# Substitutions in a nanobody against an HxlR-type protein

The target was an HTH hxlR-type domain-containing protein from Bacteroidota.

Target sequence: MKSTTPENTKEKTDCAVTFCMAQIGGKWKPIILFRISKGTNRFTGLLKEISGINRQMLSKQLKELEKSGILERKLFPEIPPRVEYSLTPFGKSLLSVIQSMNRWGIKHQTKKKTKSAQSTNQLPLFD

Starting nanobody, numbered sequentially along the chain: EVQLVESGGGVVQPGGSLRLSCAASGFTLSRYLNYWYRQAAGIERELIAAIGPDGLTRYVDSVKGRFTISRDNSENTMYLQMNSLRAEDTGLYYCATLEFEWDDTFTLYWGQGTLVTVSS

All structures and outcomes were computed predictions, and none was measured in a laboratory.

## CDR2 and CDR3 at the target loop

Step 1 combined R58→N in CDR2 with F106→Y in CDR3, and the verdict was likely better binding. Binder R58 had only grazed target loop residues P77, E78 and I79, whereas the shorter N58 hydrogen-bonded to the P77 backbone. Binder Y106 settled against target P81, where F106 had lacked a stable partner, and binder F100 gained contact with target L75. Both substitutions entered the current lead, their separate contributions unresolved.

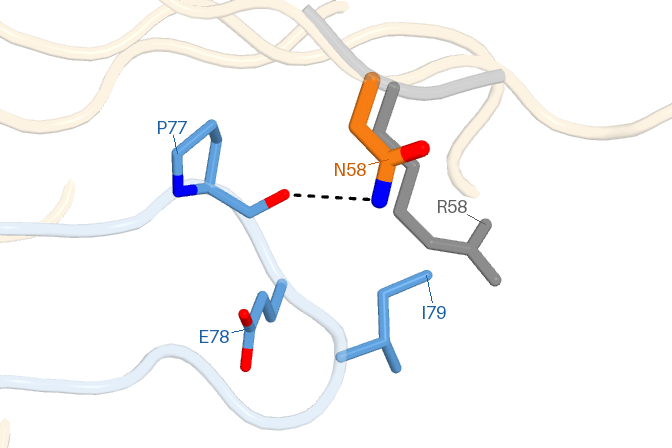
R58→N beside target P77, E78 and I79, with the old side chain gray, the new one orange and target residues blue. These views use one predicted model apiece and draw its polar contacts as dashes; the discussion ignores those that don't recur across predictions.

## CDR3 positions 102 to 104

In step 2, the D104→G form was predicted to perform far worse than the current lead. Binder D104 had rested against target helix residue F43, and the variant could not be placed reliably. Glycine removed the side chain and may also have made CDR3 too flexible.

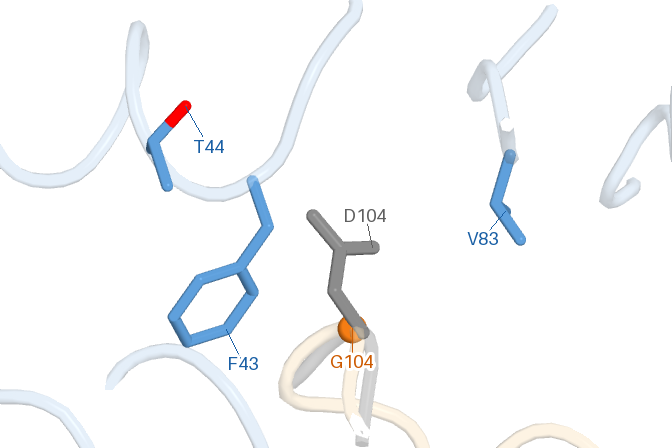
D104→G near target F43, T44 and V83.

With W102→D in step 3, the modelled grip loosened sharply. Binder W102 had lain among target helix residues S59, L62, K63 and E66 and strand residues R73 and Y85, with a hydrogen bond to E66 and a backbone hydrogen bond to Y85. No dependable binding mode emerged for aspartate, which was presumably too small and too charged to replace the indole ring.

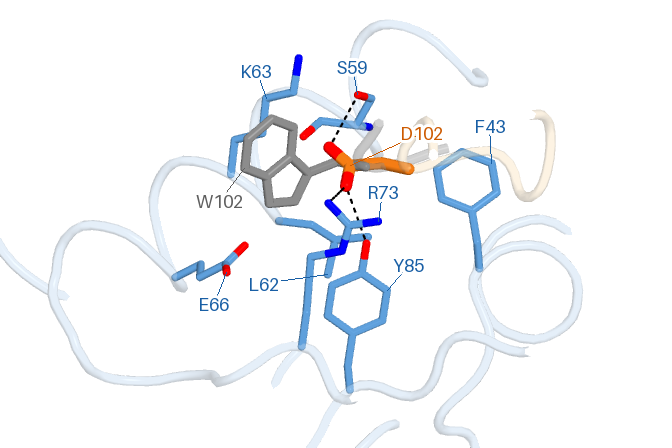
W102→D among target S59, L62, K63, E66, R73 and Y85.

Swapping in D104→S at step 4 gave a much weaker predicted binder. The position of the nanobody became uncertain, suggesting that a small, neutral hydroxyl could not stand in for the carboxylate beside target F43.

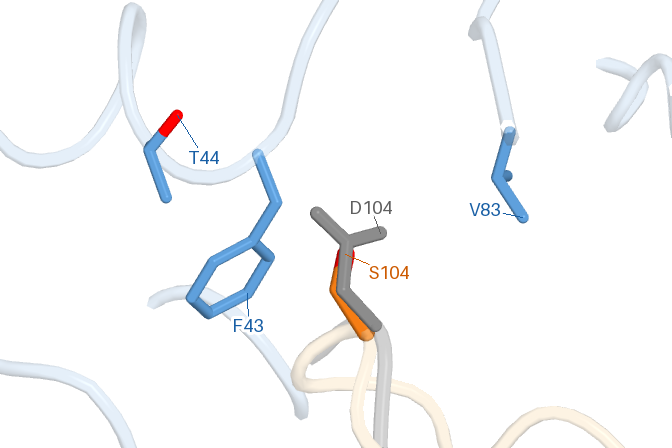
D104→S near target F43, T44 and V83.

The prediction for step 5 was that D103→E greatly weakened binding. Binder D103 had touched target F43 and R55, forming both a backbone hydrogen bond and a salt bridge with R55. Glutamate kept the charge yet yielded no trustworthy complex, so side-chain length probably mattered.

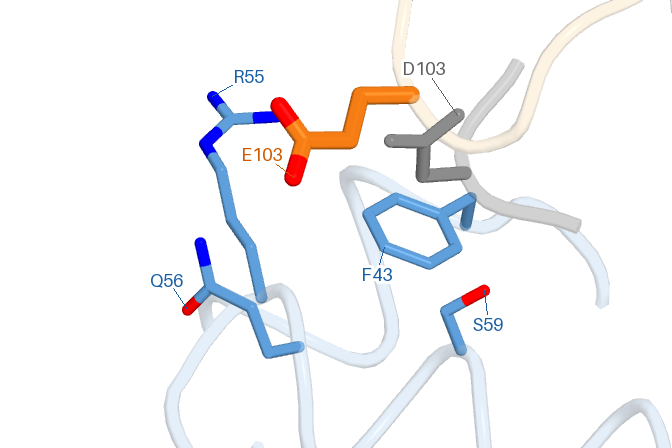
D103→E near target F43, R55, Q56 and S59.

## The CDR3 flank and CDR1

In step 6, the L108→E variant showed improved computed binding and became the current lead. Neither residue at this CDR3 position made lasting contact with the target, and binder F100 lost its contact with target L75. The contacts did not explain the gain.

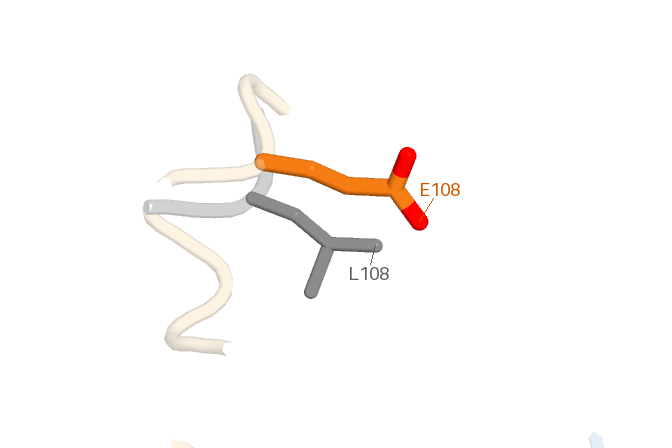
L108→E, with no target residue near enough to be drawn.

For Y35→H in CDR1, step 7, the result was likely better binding, and the substitution was carried forward. Binder Y35 had hydrogen-bonded to the backbone of target E78, whereas H35 only brushed target P81. Binder L33 took over from binder L98 in contacting P81, and binder F100 regained target L75. The smaller ring may have let its neighbors fit more closely.

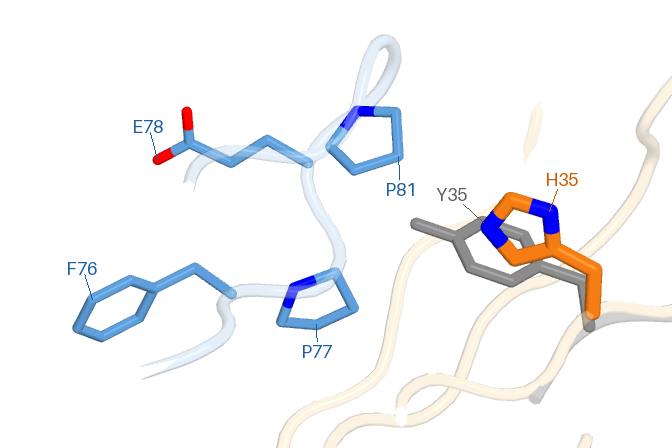
Y35→H near target F76, P77, E78 and P81.

The Y106→M form in step 8 was predicted to perform worse than the current lead. The light contact of binder Y106 with target P81 disappeared, as did that between binder F100 and target L75. Tyrosine may have supported the local shape of CDR3 better than flexible methionine.

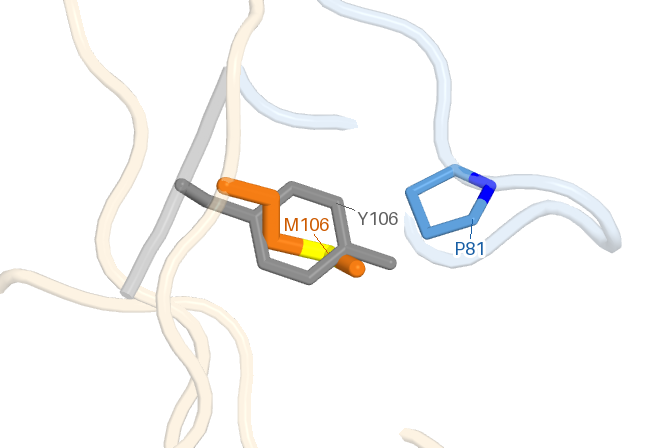
Y106→M beside target P81.

## CDR3 at the target helices

With D103→W in step 9, the modelled grip loosened greatly. Binder W103 kept contact with target F43 and reached target R73, V83 and Y85, hydrogen-bonding to Y85, but gave up the backbone bond to target R55. Binder W102 lost its packing against target L62 and its hydrogen bond to target E66, and binder E101 lost its backbone bond to target R73. The bulky ring apparently gained contacts at its neighbors' expense.

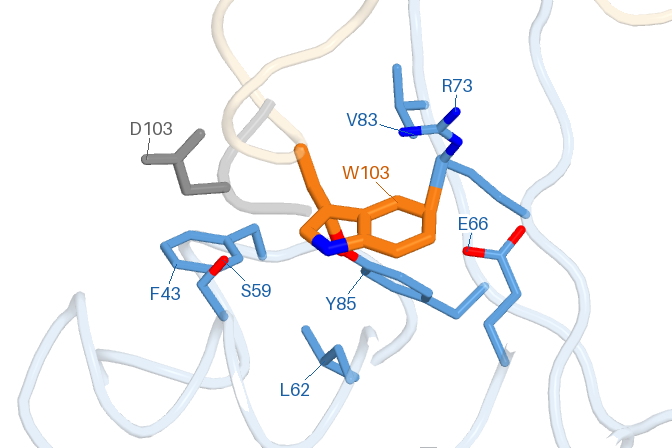
D103→W among target F43, L62, E66, R73, V83 and Y85.

## Around the target loop and strands

Swapping in H35→R at step 10 left predicted binding about level with the current lead, which kept histidine. Both side chains only skimmed target P81, and losing the contact between binder L33 and P81 carried no evident cost.

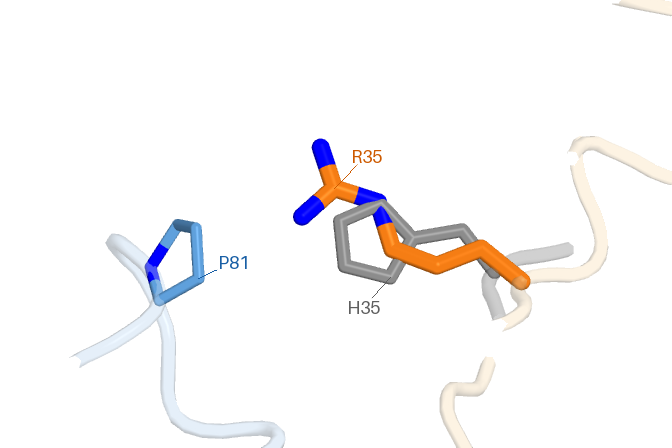
H35→R beside target P81.

The prediction for step 11 was that Y59→M in CDR2 left binding essentially unchanged, and it was not adopted. Binder Y59 had no stable partner, while M59 just reached target I79 and binder L33 lost target P81. Position 59 appeared peripheral.

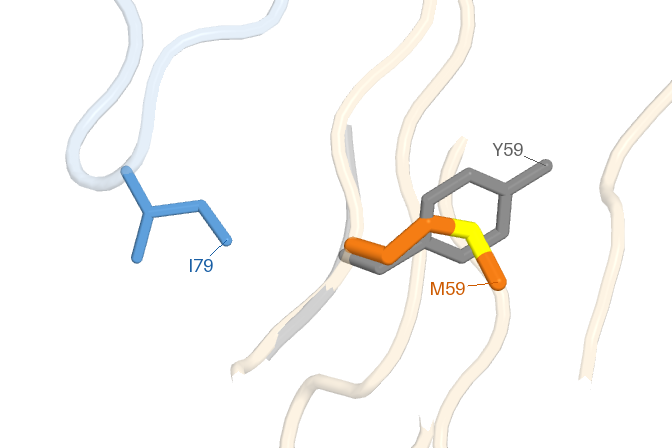
Y59→M beside target I79.

In step 12, the variant carrying L56→S in CDR2 and F100→Y in CDR3 showed reduced computed binding. Binder S56 still met target P77. Binder Y100 kept the backbone hydrogen bond to target R73 and the packing against target L75, P81 and V83. However, binder L33 lost target F76, and binder N58 lost its bond to the target P77 backbone. Added polarity may have suited this largely nonpolar surface poorly, but neither substitution could be blamed alone.

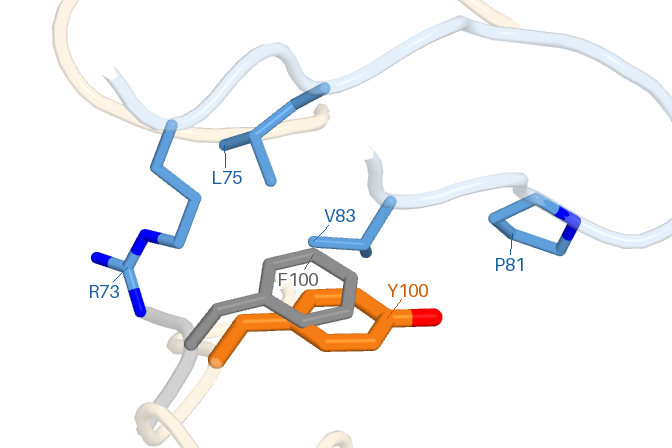
F100→Y among target R73, L75, P81 and V83.

## Central CDR3 and the edge of CDR2

Step 13 applied W102→D to the updated lead, and the verdict was likely much worse binding. Binder D102 made none of the tryptophan's contacts, instead touching target F43 and forming a salt bridge with target R55. That charge pair evidently could not compensate for vacating the site between helix and strands.

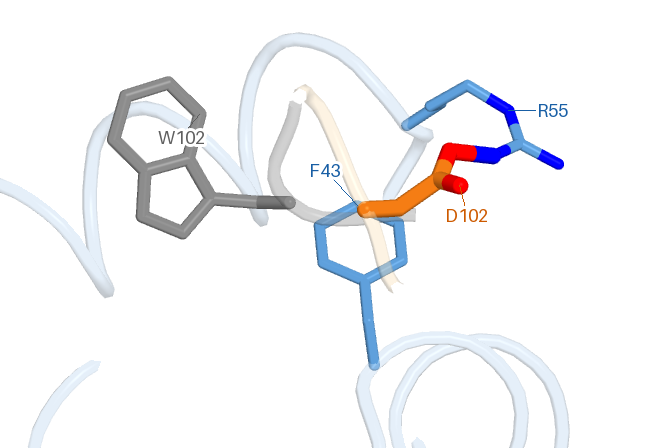
W102→D near target F43 and R55, with the old binder laid onto the new pose.

In step 14, the E101→G form was predicted to perform worse than the current lead. Its backbone hydrogen bond to target R73 persisted, and binder L98 gained target P81, so the contacts did not account for the decline. Greater CDR3 flexibility was one possible cause.

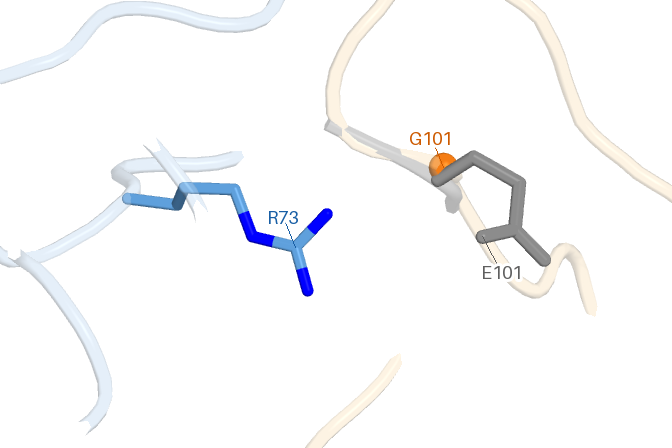
E101→G beside target R73.

With Y59→V in step 15, the modelled grip neither tightened nor loosened appreciably, and tyrosine was retained. Neither residue engaged the target consistently, although binder L33 again lost target P81. As with methionine, the result suggested a tolerant position.

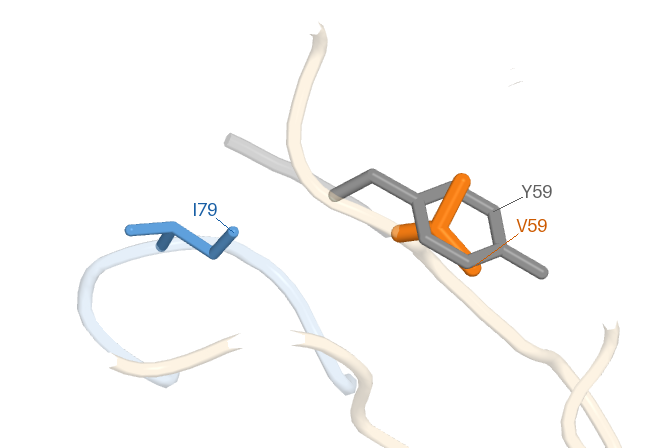
Y59→V near target I79.

Swapping in F100→G and W102→H together at step 16 gave a far weaker predicted binder, with no reliable placement. The pair removed the ring that had covered target L75, P81 and V83 and shrank the one beside target L62 and Y85. Lost aromatic packing was a plausible cause, though the two effects were not separated.

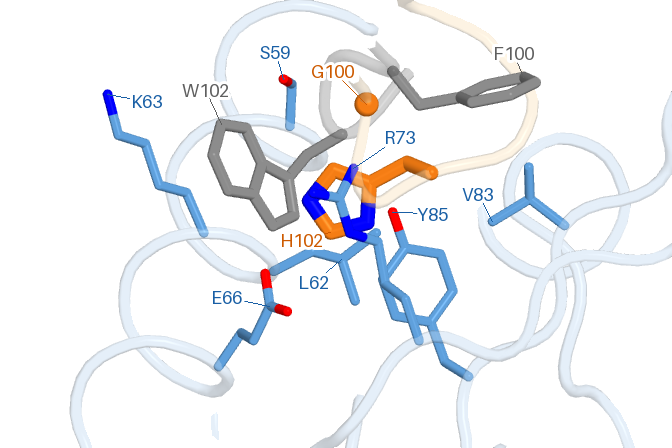
W102→H and F100→G near target L62, E66, R73, V83 and Y85, with the variant laid onto the earlier design's pose.

The prediction for step 17 was that D104→I greatly weakened binding. Binder I104 pressed against target F43 and V83, which D104 only grazed in the current lead, so contact alone did not explain the loss. Since glycine and serine had also fared badly, aspartate may have been important for the conformation of CDR3.

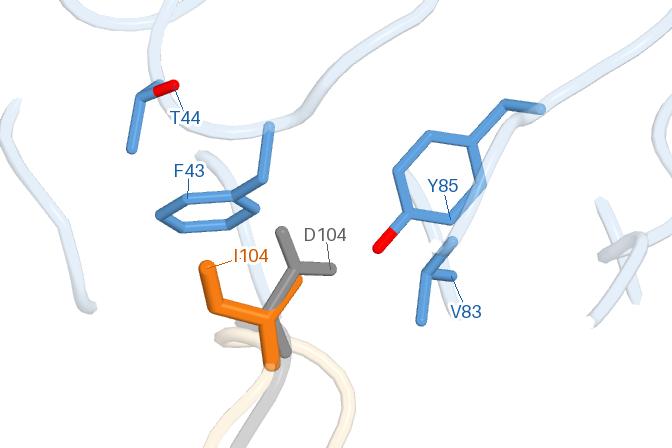
D104→I near target F43, T44, V83 and Y85.

## The interface as a whole

The best design was the lead from step 7, carrying Y35→H, R58→N, F106→Y and L108→E. It was predicted to bind far better than the starting nanobody, and its interface was modelled with confidence.

Final sequence: EVQLVESGGGVVQPGGSLRLSCAASGFTLSRYLNHWYRQAAGIERELIAAIGPDGLTNYVDSVKGRFTISRDNSENTMYLQMNSLRAEDTGLYYCATLEFEWDDTYTEYWGQGTLVTVSS

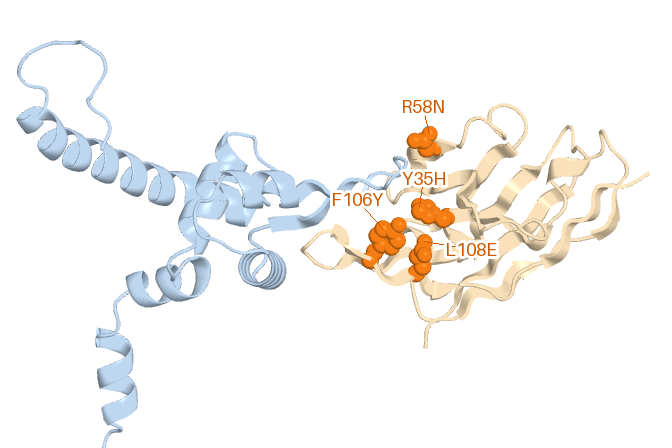
The whole final complex, with the target pale blue, the binder pale orange and side chains that differ from the start as orange spheres.

The predictions favored an interface carried by binder positions 100 to 104. These held phenylalanine at 100 against target L75, P81 and V83, glutamate rather than glycine at 101, tryptophan at 102 between the target helix and strands, and aspartate at both 103 and 104. Backbone hydrogen bonds tied this segment to target R55, R73 and Y85.

Along target residues 75 to 81, the favored design offered nonpolar contacts from binder L33, L47, A50, P53 and L56, plus a hydrogen bond from binder N58. Elsewhere on the binder, the predictions preferred histidine or arginine at 35, tyrosine at 106 and glutamate at 108, while position 59 tolerated both replacements tried. They disfavored shrinking W102, enlarging D103, replacing D104, and making positions 56 and 100 more polar together, even when the new residue kept or added contacts.